Nanobody mutants against a class I SAM-dependent methyltransferase

The target was a class I SAM-dependent methyltransferase from Pseudomonadota, or possibly one domain of it.

Target sequence: MGTTAADFWRHNTDLRDITPRGERFPEVGLFDVLRSACQGVVFDFGCGDGRLSPAFDPDRYFGFDINATALKVARVTNPKHRYVTQWLPADTWLAWTVLLHVPDDELPAVLDGANRYSRIVVGEVMGRRWRREGEPPVFNREPEEYEAMFERPVMRMQVPYPRYGCDLTVLVFD

Starting nanobody, numbered sequentially along the chain: DVQLVESGGGLVQPGGSLRLSCAASESTPRKYSMAWYRQGPGEQRELVAVIKKSGRILYADSVKGRFTISRDNAKNMVYLLMSNLRPEDTAVYYCNRVIGGPWGQGTQVTVSS

The predicted pose of the binder on its target:
Amino acid sequence: MGTTAADFWRHNTDLRDITPRGERFPEVGLFDVLRSACQGVVFDFGCGDGRLSPAFDPDRYFGFDINATALKVARVTNPKHRYVTQWLPADTWLAWTVLLHVPDDELPAVLDGANRYSRIVVGEVMGRRWRREGEPPVFNREPEEYEAMFERPVMRMQVPYPRYGCDLTVLVFD
Amino acid sequence: DVQLVESGGGLVQPGGSLRLSCAASESTPRKYSMAWYRQGPGEQRELVAVIKKSGRILYADSVKGRFTISRDNAKNMVYLLMSNLRPEDTAVYYCNRVIGGPWGQGTQVTVSS
């Protein structure tokens, strides 16, 4: 095991590594899915360069990332949206293609933080068969593993991800 | 440090049954959502069954209706009752907290005629 995943993402200057395979908007309907799943003010955890920010009204959105370079780009690209370096209260905690980059030993603390929000939305390719070593490594999990971390109701949906011939699984916890 | 020891594996014919046990060194099964995972030759470790802290249960589709997870909080034990076993259930089975931490050695289940 090399550098921790947090250390890698904190210092990564190649912003294409922030989203899997460089895809920013994999589908024409992605924003509709996001708007349907999220409620109220959205805290976009791991927002990167602001790839999802345009889905949301600027006054109902906070983007958060540990990568200062990504936030600099996000602020230039989306000058009306807000980007922060601290967790802030919001109605929805959103993690889109982010948690698969968080190692198993770090994930519980992240989810404990997320559990303070009234709505949690997680979207990514799920299933341990998708795990791979490398840089960056990916730590894909079964939907049931995320569901087991919370004691609240969950809704599960699938969104086509044609680039890889699979679906993204979206989990919405209330 | 939590120590988890899996046991109860063995060689069994298709259609057979086995009961796996997981002994924890502390009150881990009461404090956490617990899971059974398995890993076949050349495969990634996959989730089999979950028992949440609340007692609610989740199964992988491939084992639903055939496997039963349970726990005994007084004995710090988690169990997996496997019925109607198939060759594709052949794997090393591991018990852990959900998401996982350090893995034990596991227990081998081999389903072969």
């Amino acid at each position: 095991m090399g550098t921790t995943a947090a250390d890698f993402w904190r210092h990564n200057t190649d912003l294409r590594d922030i989203t899997p395979r460089g895809e920013r908007f994999p589908e024409v309907g992605l924003f509709d899915v996001l708007r349907s799943a999220c409620q109220g003010v959205v805290f976009d955890f791991g927002c990167g360069d602001g790839r999802l920010s345009p889905a949301f009204d600027p006054d109902r959105y906070f983007g958060f990332d540990i990568n200062a370079t990504a936030l600099k780009v996000a602020r230039v690209t989306n000058p009306k949206h807000r980007y922060v370096t601290q967790w802030l209260p919001a109605d929805t905690w959103l993690a889109w293609t982010v948690l698969l980059h968080v190692p198993d030993d770090e994930l519980p603390a992240v989810l404990d933080g997320a559990n303070r929000y009234s709505r949690i939305v997680v979207g990514e390719v799920m299933g341990r068969r998708w795990r791979r070593e490398g840089e960056p490594p990916v730590f894909n999990r079964e939907p049931e593993e995320y569901e087991a971390m919370f004691e609240r109701p969950v809704m599960r949906m699938q969104v086509p991800y044609p680039r890889y011939g699979c679906d993204l699984t979206v989990l919405v916890f209330d | 440090d939590v120590q988890l020891v899996e046991s109860g594996g063995g060689l069994v014919q298709p259609g057979g049954s086995l009961r796996l046990s997981c002994a924890a060194s502390e009150s881990t099964p009461r404090k956490y959502s617990m899971a059974w995972y398995r890993q076949g030759p050349g495969e990634q470790r996959e989730l089999v069954a979950v028992i949440k802290k609340s007692g609610r249960i989740l199964y992988a589709d491939s084992v639903k209706g055939r496997f039963t997870i349970s726990r005994d909080n007084a004995k710090n034990m988690v169990y997996l009752l496997m019925s109607n076993l198939r060759p594709e259930d052949t794997a090393v089975y591991y018990c852990n907290r959900v998401i996982g931490g350090p893995w034990g050695q596991g227990t081998q289940v081999t389903v072969s005629s």

None of these binders was made or tested; every structure and binding effect is a computed prediction.

1. In comparison to the starting nanobody, which served as the first baseline, the mutant carrying L58R and I99R showed a large loss of predicted affinity. The binder's L58, in CDR2, had rested against the target's E144. Its I99, in CDR3, had nestled among target residues D104, L107, R141, E145 and M149, with a backbone hydrogen bond to R128. The mutant could not be placed reliably on the target. Arginine might seem suited to so many acidic neighbors, but at position 99 it would also meet nonpolar side chains and the target's own R141. That was a plausible source of trouble, although the two swaps could not be judged separately.

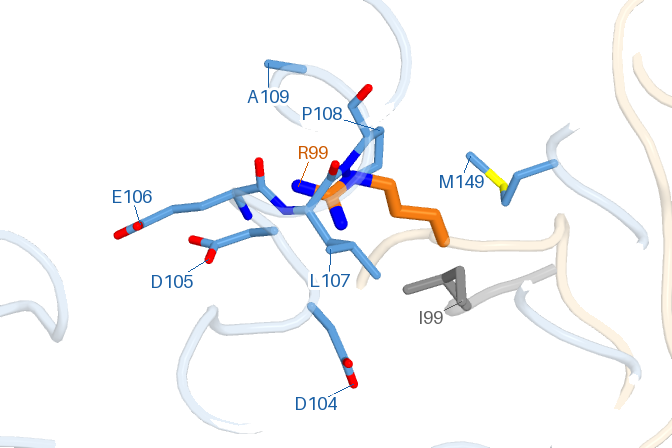
I99R, with the mutant laid onto the earlier design's pose, shows the old side chain in gray, the new one in orange and target residues including D104, L107, P108 and M149 in blue. Throughout, dashed lines are the polar contacts of just the one model drawn; a bond that most other predictions lack is treated as absent in the text.

2. One would expect the V98R and I99K mutant, compared with the baseline, to bind the target far more weakly. The binder's V98 had lain against E145 and A148 on a target helix, right beside I99. With both CDR3 residues changed, no dependable binding mode emerged. Long, charged side chains are costly to remove from water unless they find well-placed partners, so the pair probably made poor substitutes for two compact hydrophobic residues. Neither swap could be blamed alone, and both were dropped.

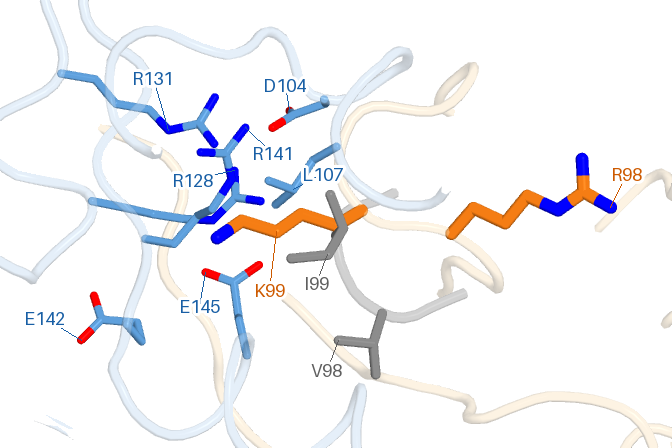
I99K and V98R are laid onto the earlier design's pose, near target residues including D104, L107, R128, R141 and E145.

3. What K53I produced, according to the prediction, was much weaker binding. The binder's K53, in CDR2, had only grazed the target's E151, and the isoleucine mutant had no trustworthy pose. The swap removed a positive charge near an acidic residue, but so marginal a contact did not explain so large a loss. The baseline kept its lysine.

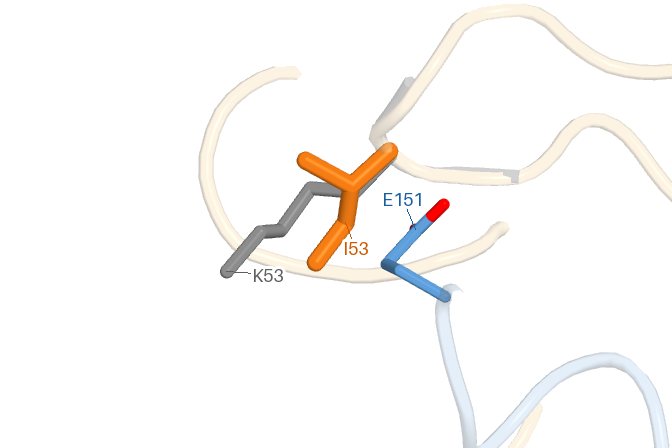
K53I is laid onto the earlier design's pose beside the target's E151.

4. Given K53H and S54E, the mutant was expected to fall far short of the baseline in binding the target. While K53 only brushed the target's E151, the neighboring binder residue S54 had hydrogen-bonded to it through both backbone and side chain. The mutant's position on the target was uncertain. Glutamate cannot ordinarily donate a hydrogen bond as a serine hydroxyl does, and it would bring a negative charge toward E151. Repulsion was a reasonable inference, though this mutant could not separate it from any effect of the histidine.

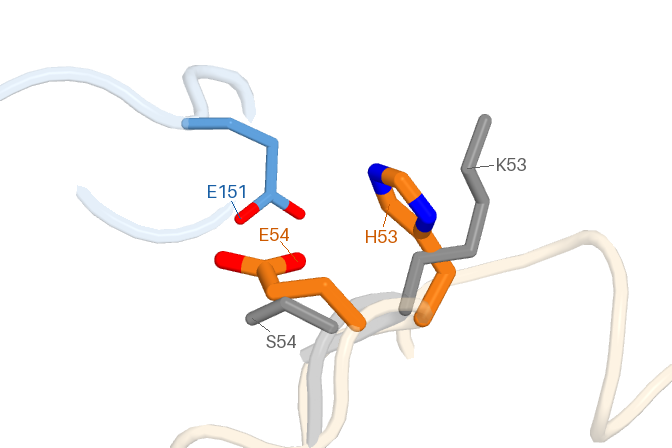
S54E and K53H are laid onto the earlier design's pose, with the target's E151 drawn.

5. Incorporating K52W sharply reduced predicted affinity. The binder's K52, in CDR2, had made hydrogen bonds to the backbone of target residues E147 and F150 and had packed against A148. These residues lie where a helix gives way to a loop, and exposed carbonyl oxygens at such a helix end are good partners for a lysine's amino group. Tryptophan is bulky and rigid and probably could not reproduce that arrangement. No convincing complex was obtained, and K52 stayed.

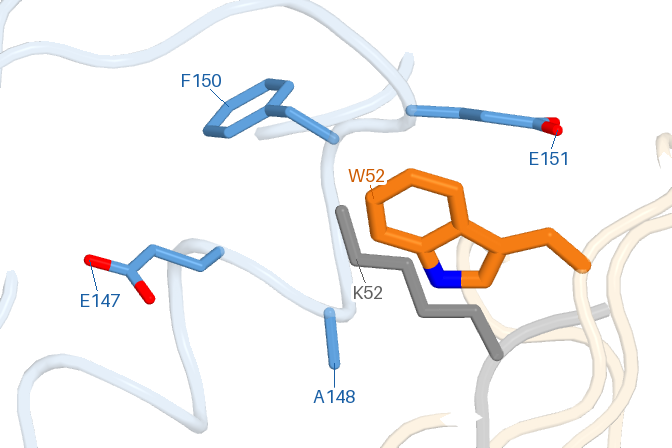
K52W is shown with target residues E147, A148, F150 and E151.

6. With I57P in place, modelled binding to the target was much stronger than for the baseline. Neither isoleucine nor proline at this CDR2 position made a lasting contact with the target, so direct contacts did not account for the gain. Proline restricts the backbone, and it may have steadied the stretch carrying the binder's K52, S54 and L58, all of which did touch the target. The I57P mutant became the baseline.

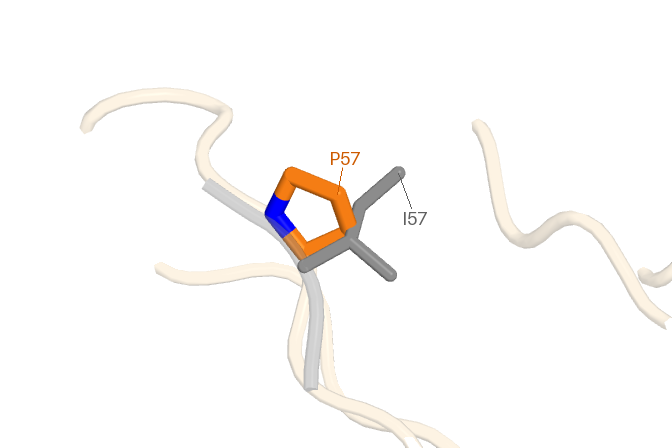
I57P is shown in close-up, with no target residue near enough to be drawn.

7. Relative to this new baseline, the binder carrying S33Y showed a large drop in computed affinity. The binder's S33, in CDR1, had sat against the target's A148 and hydrogen-bonded to its backbone. The tyrosine mutant had no well-defined pose. A serine that reaches the target's backbone implies a close approach between the proteins, and an aromatic ring probably needed more room than was available. The swap was discarded.

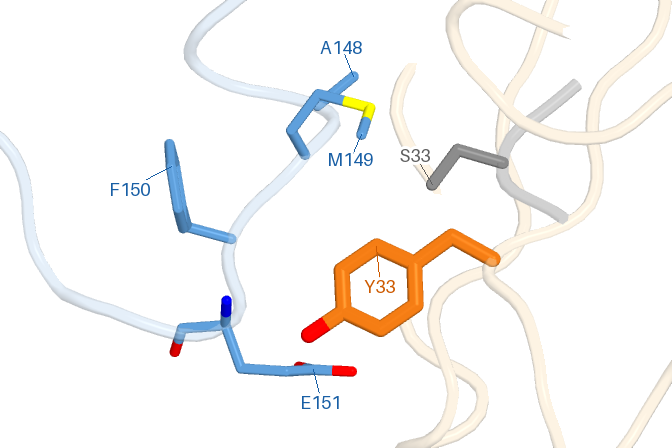
S33Y is shown with target residues A148, M149, F150 and E151.

8. One would expect K52W, now made on the baseline containing P57, to leave the nanobody binding far more weakly. As before, the binder's lysine had bonded to the backbone of the target's E147 and F150 and lain against A148, and the tryptophan mutant could not be positioned with confidence. The same result on two backgrounds strengthened the inference that this site suited a slender, charged hydrogen-bond donor better than a large ring.

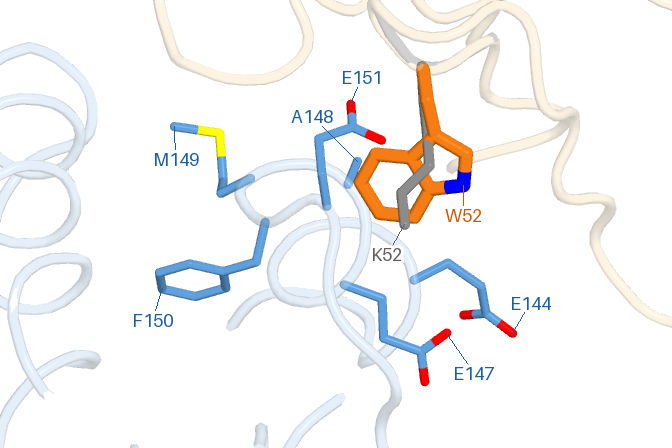
K52W is laid onto the earlier design's pose, among target residues including E147, A148, F150 and E151.

9. What S54E produced on its own was weaker predicted binding. The binder's serine had made backbone and side-chain hydrogen bonds to the target's E151; the glutamate lost these and left two negative charges close together. Elsewhere, the binder's S33 no longer packed against the target's A148, and the binder's framework residue L47 lost touch with the target's E144. This suggested that repulsion at one spot had shifted the wider interface. S54 was retained.

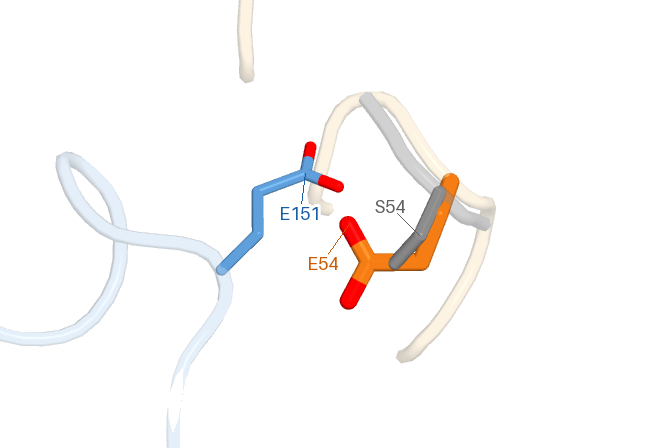
S54E is shown beside the target's E151.

10. Given K53H alone, the mutant was expected to fall short of the baseline in binding the target. Where the binder's lysine had scarcely met the target's E151, the histidine formed a backbone hydrogen bond to it. The contacts therefore did not explain the loss, and an added hydrogen bond was no guarantee of a better design. Both swaps from mutant 4 had now scored as unfavorable individually, and neither was carried forward.

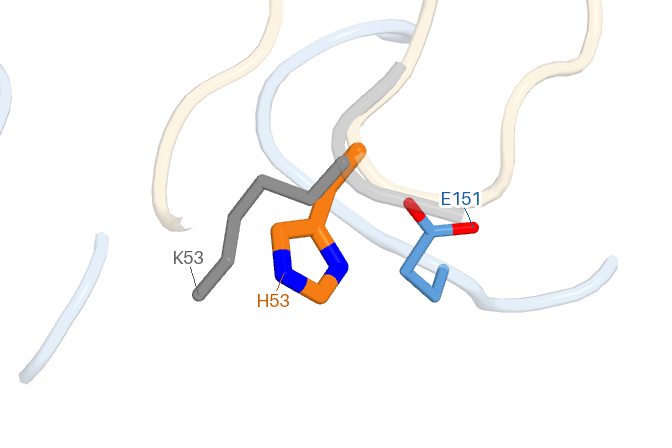
K53H is shown beside the target's E151.

11. Incorporating I99F boosted predicted affinity. The binder's phenylalanine kept the isoleucine's packing against target residues D104, L107, R141, E145 and M149, and it also reached P108. The backbone hydrogen bond to the target's R128 disappeared. The larger ring apparently filled this partly nonpolar site well enough to outweigh that loss. A preference for hydrophobic bulk also fitted mutants 1 and 2, which had put charged residues here alongside other swaps. F99 joined P57 in the baseline.

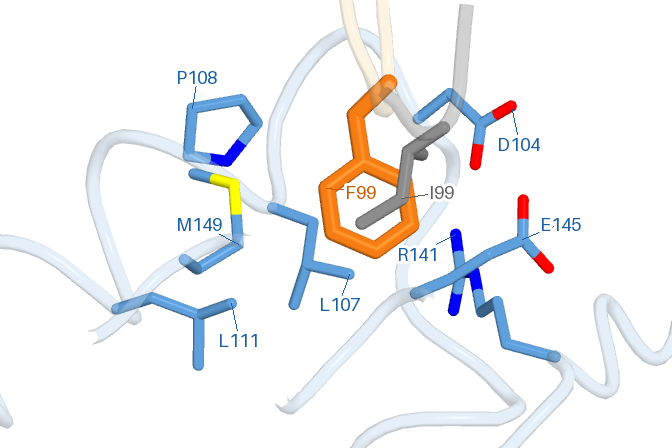
I99F is shown among target residues D104, L107, P108, L111, R141, E145 and M149.

12. With T28I and S33P in place, computed binding was stronger than for the baseline. Both swaps lay in CDR1, where position 28 had no persistent target contact before or after. At position 33, proline gave up the serine's hydrogen bond but still lay against the target's A148. The binder's V50 also came to rest on A148, and its K52 added packing against the target's E151. A compact, rigid proline may have allowed a snugger fit, but neither swap was tried alone, so the credit belonged to the pair. Both entered the baseline.

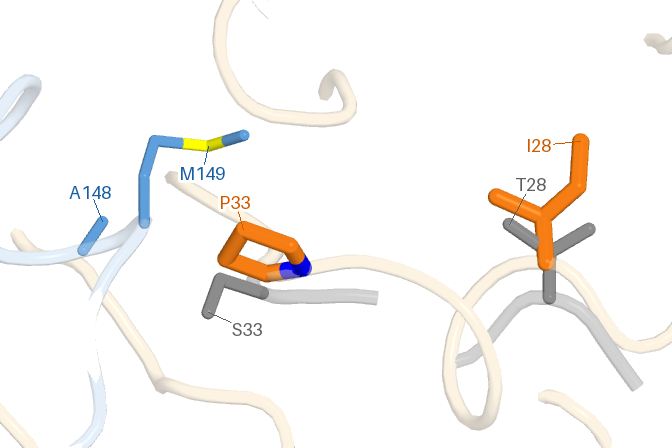
S33P and T28I are shown, with target residues A148 and M149 drawn.

13. In comparison to the baseline, the binder carrying K53I and G101S showed essentially no change in predicted affinity. Isoleucine at position 53 skimmed the target's E151 much as lysine had, and CDR3 position 101 made no regular target contact as either glycine or serine. K53I had been very damaging in mutant 3, so its effect seemed to depend on context. Either the improved baseline or G101S might have offset it; the contacts did not say which. Neither swap was adopted.

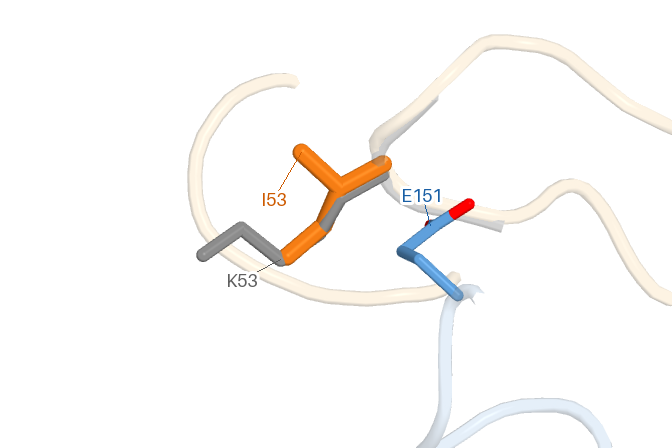
K53I is shown next to the target's E151.

14. One would expect the P33I mutant, compared with the baseline, to bind the target far more weakly. The binder's proline had touched the target's A148, while isoleucine touched both A148 and M149. However, the binder's V98 lost its own contact with A148. The branched side chain may have gained its extra reach by crowding a neighbor away from the helix. Together with S33Y, this suggested that position 33 had room only for a small residue, and P33 was kept.

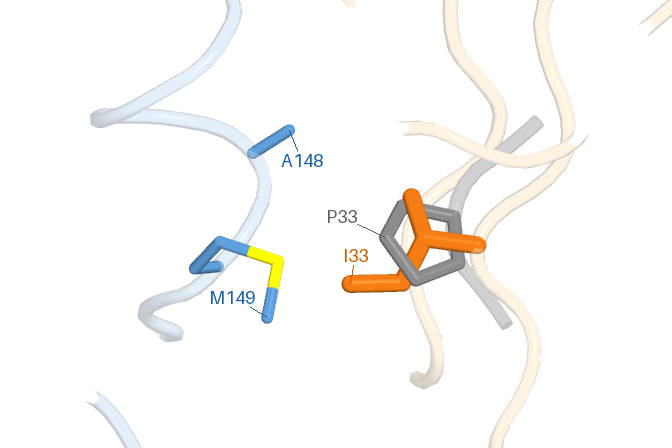
P33I is shown with target residues A148 and M149.

15. What R56K produced was practically unaltered binding in the prediction. Neither side chain at this CDR2 position engaged the target consistently, and the swap preserved the positive charge. Little effect from a conservative change outside the contact surface was unsurprising, and the baseline retained R56.

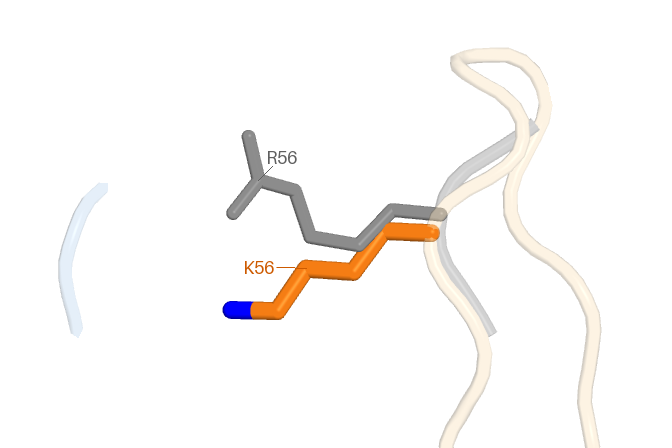
R56K is shown in close-up, with no target residue within drawing range.

16. Given R30P, the mutant was expected to roughly equal the baseline in binding the target. This CDR1 position had no stable target contact as arginine or proline. The binder's F99 picked up a contact with the target's Y146, but with no evident benefit. Unlike I57P, this proline away from the contact surface brought no gain, and it was not kept.

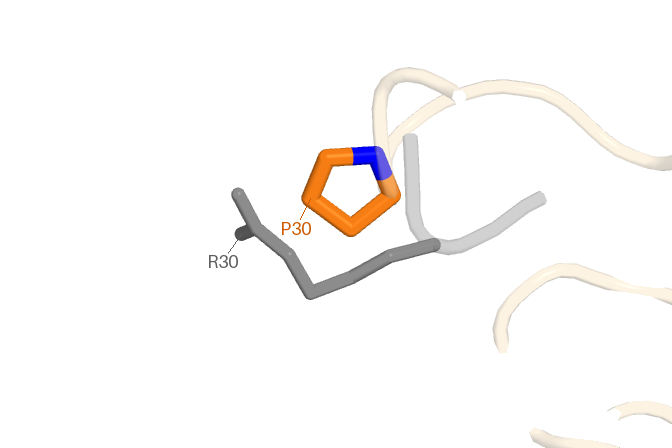
R30P is shown in close-up, with no target residue lying near enough to appear.

The best design overall was mutant 12, which carried T28I, S33P, I57P and I99F. It had a confidently modelled interface and was predicted to bind far better than the starting nanobody.

Final sequence: DVQLVESGGGLVQPGGSLRLSCAASESIPRKYPMAWYRQGPGEQRELVAVIKKSGRPLYADSVKGRFTISRDNAKNMVYLLMSNLRPEDTAVYYCNRVFGGPWGQGTQVTVSS

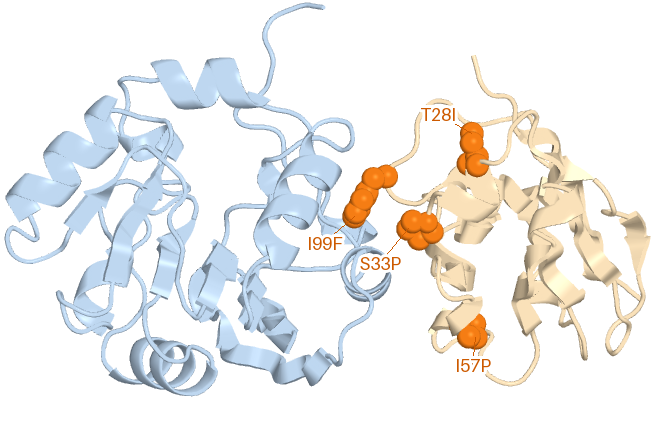
The whole final complex is shown with the target in pale blue, the binder in pale orange and the side chains that differ from the start as orange spheres.

The predictions favored a binder that fitted closely along the target's helix from E144 to M149 and gripped the neighboring residues. At binder position 99 they favored a large hydrophobic side chain, with phenylalanine the best tried, set among the target's D104, L107, P108, R141, E145 and M149. Around the target's A148 they favored compact residues: the binder's P33, V50 and V98. At the helix end, the binder's K52 supplied hydrogen bonds to the target backbone at E147 and F150, and its small, neutral S54 bonded to the target's E151.

The binder's Y37 packed against the target's R128 and E145 and hydrogen-bonded to the latter. Its L47 covered the target's E142, E144 and E145, and its L58 met the target's E144 and E147. None of these three was varied alone, so their ideal side chains remained unknown. Proline at binder position 57 was favored even without a target contact.

The predictions argued against tyrosine or isoleucine at binder position 33, tryptophan at 52 and a negative charge at 54. Lysine remained the safest choice at 53, for reasons the contacts did not reveal. Although the target surface was rich in acidic residues, the paired swaps that put positive charges at 99 and at 58 or 98 fared very poorly. The modelled interface favored close hydrophobic packing and a few well-placed hydrogen bonds over simply adding opposite charge.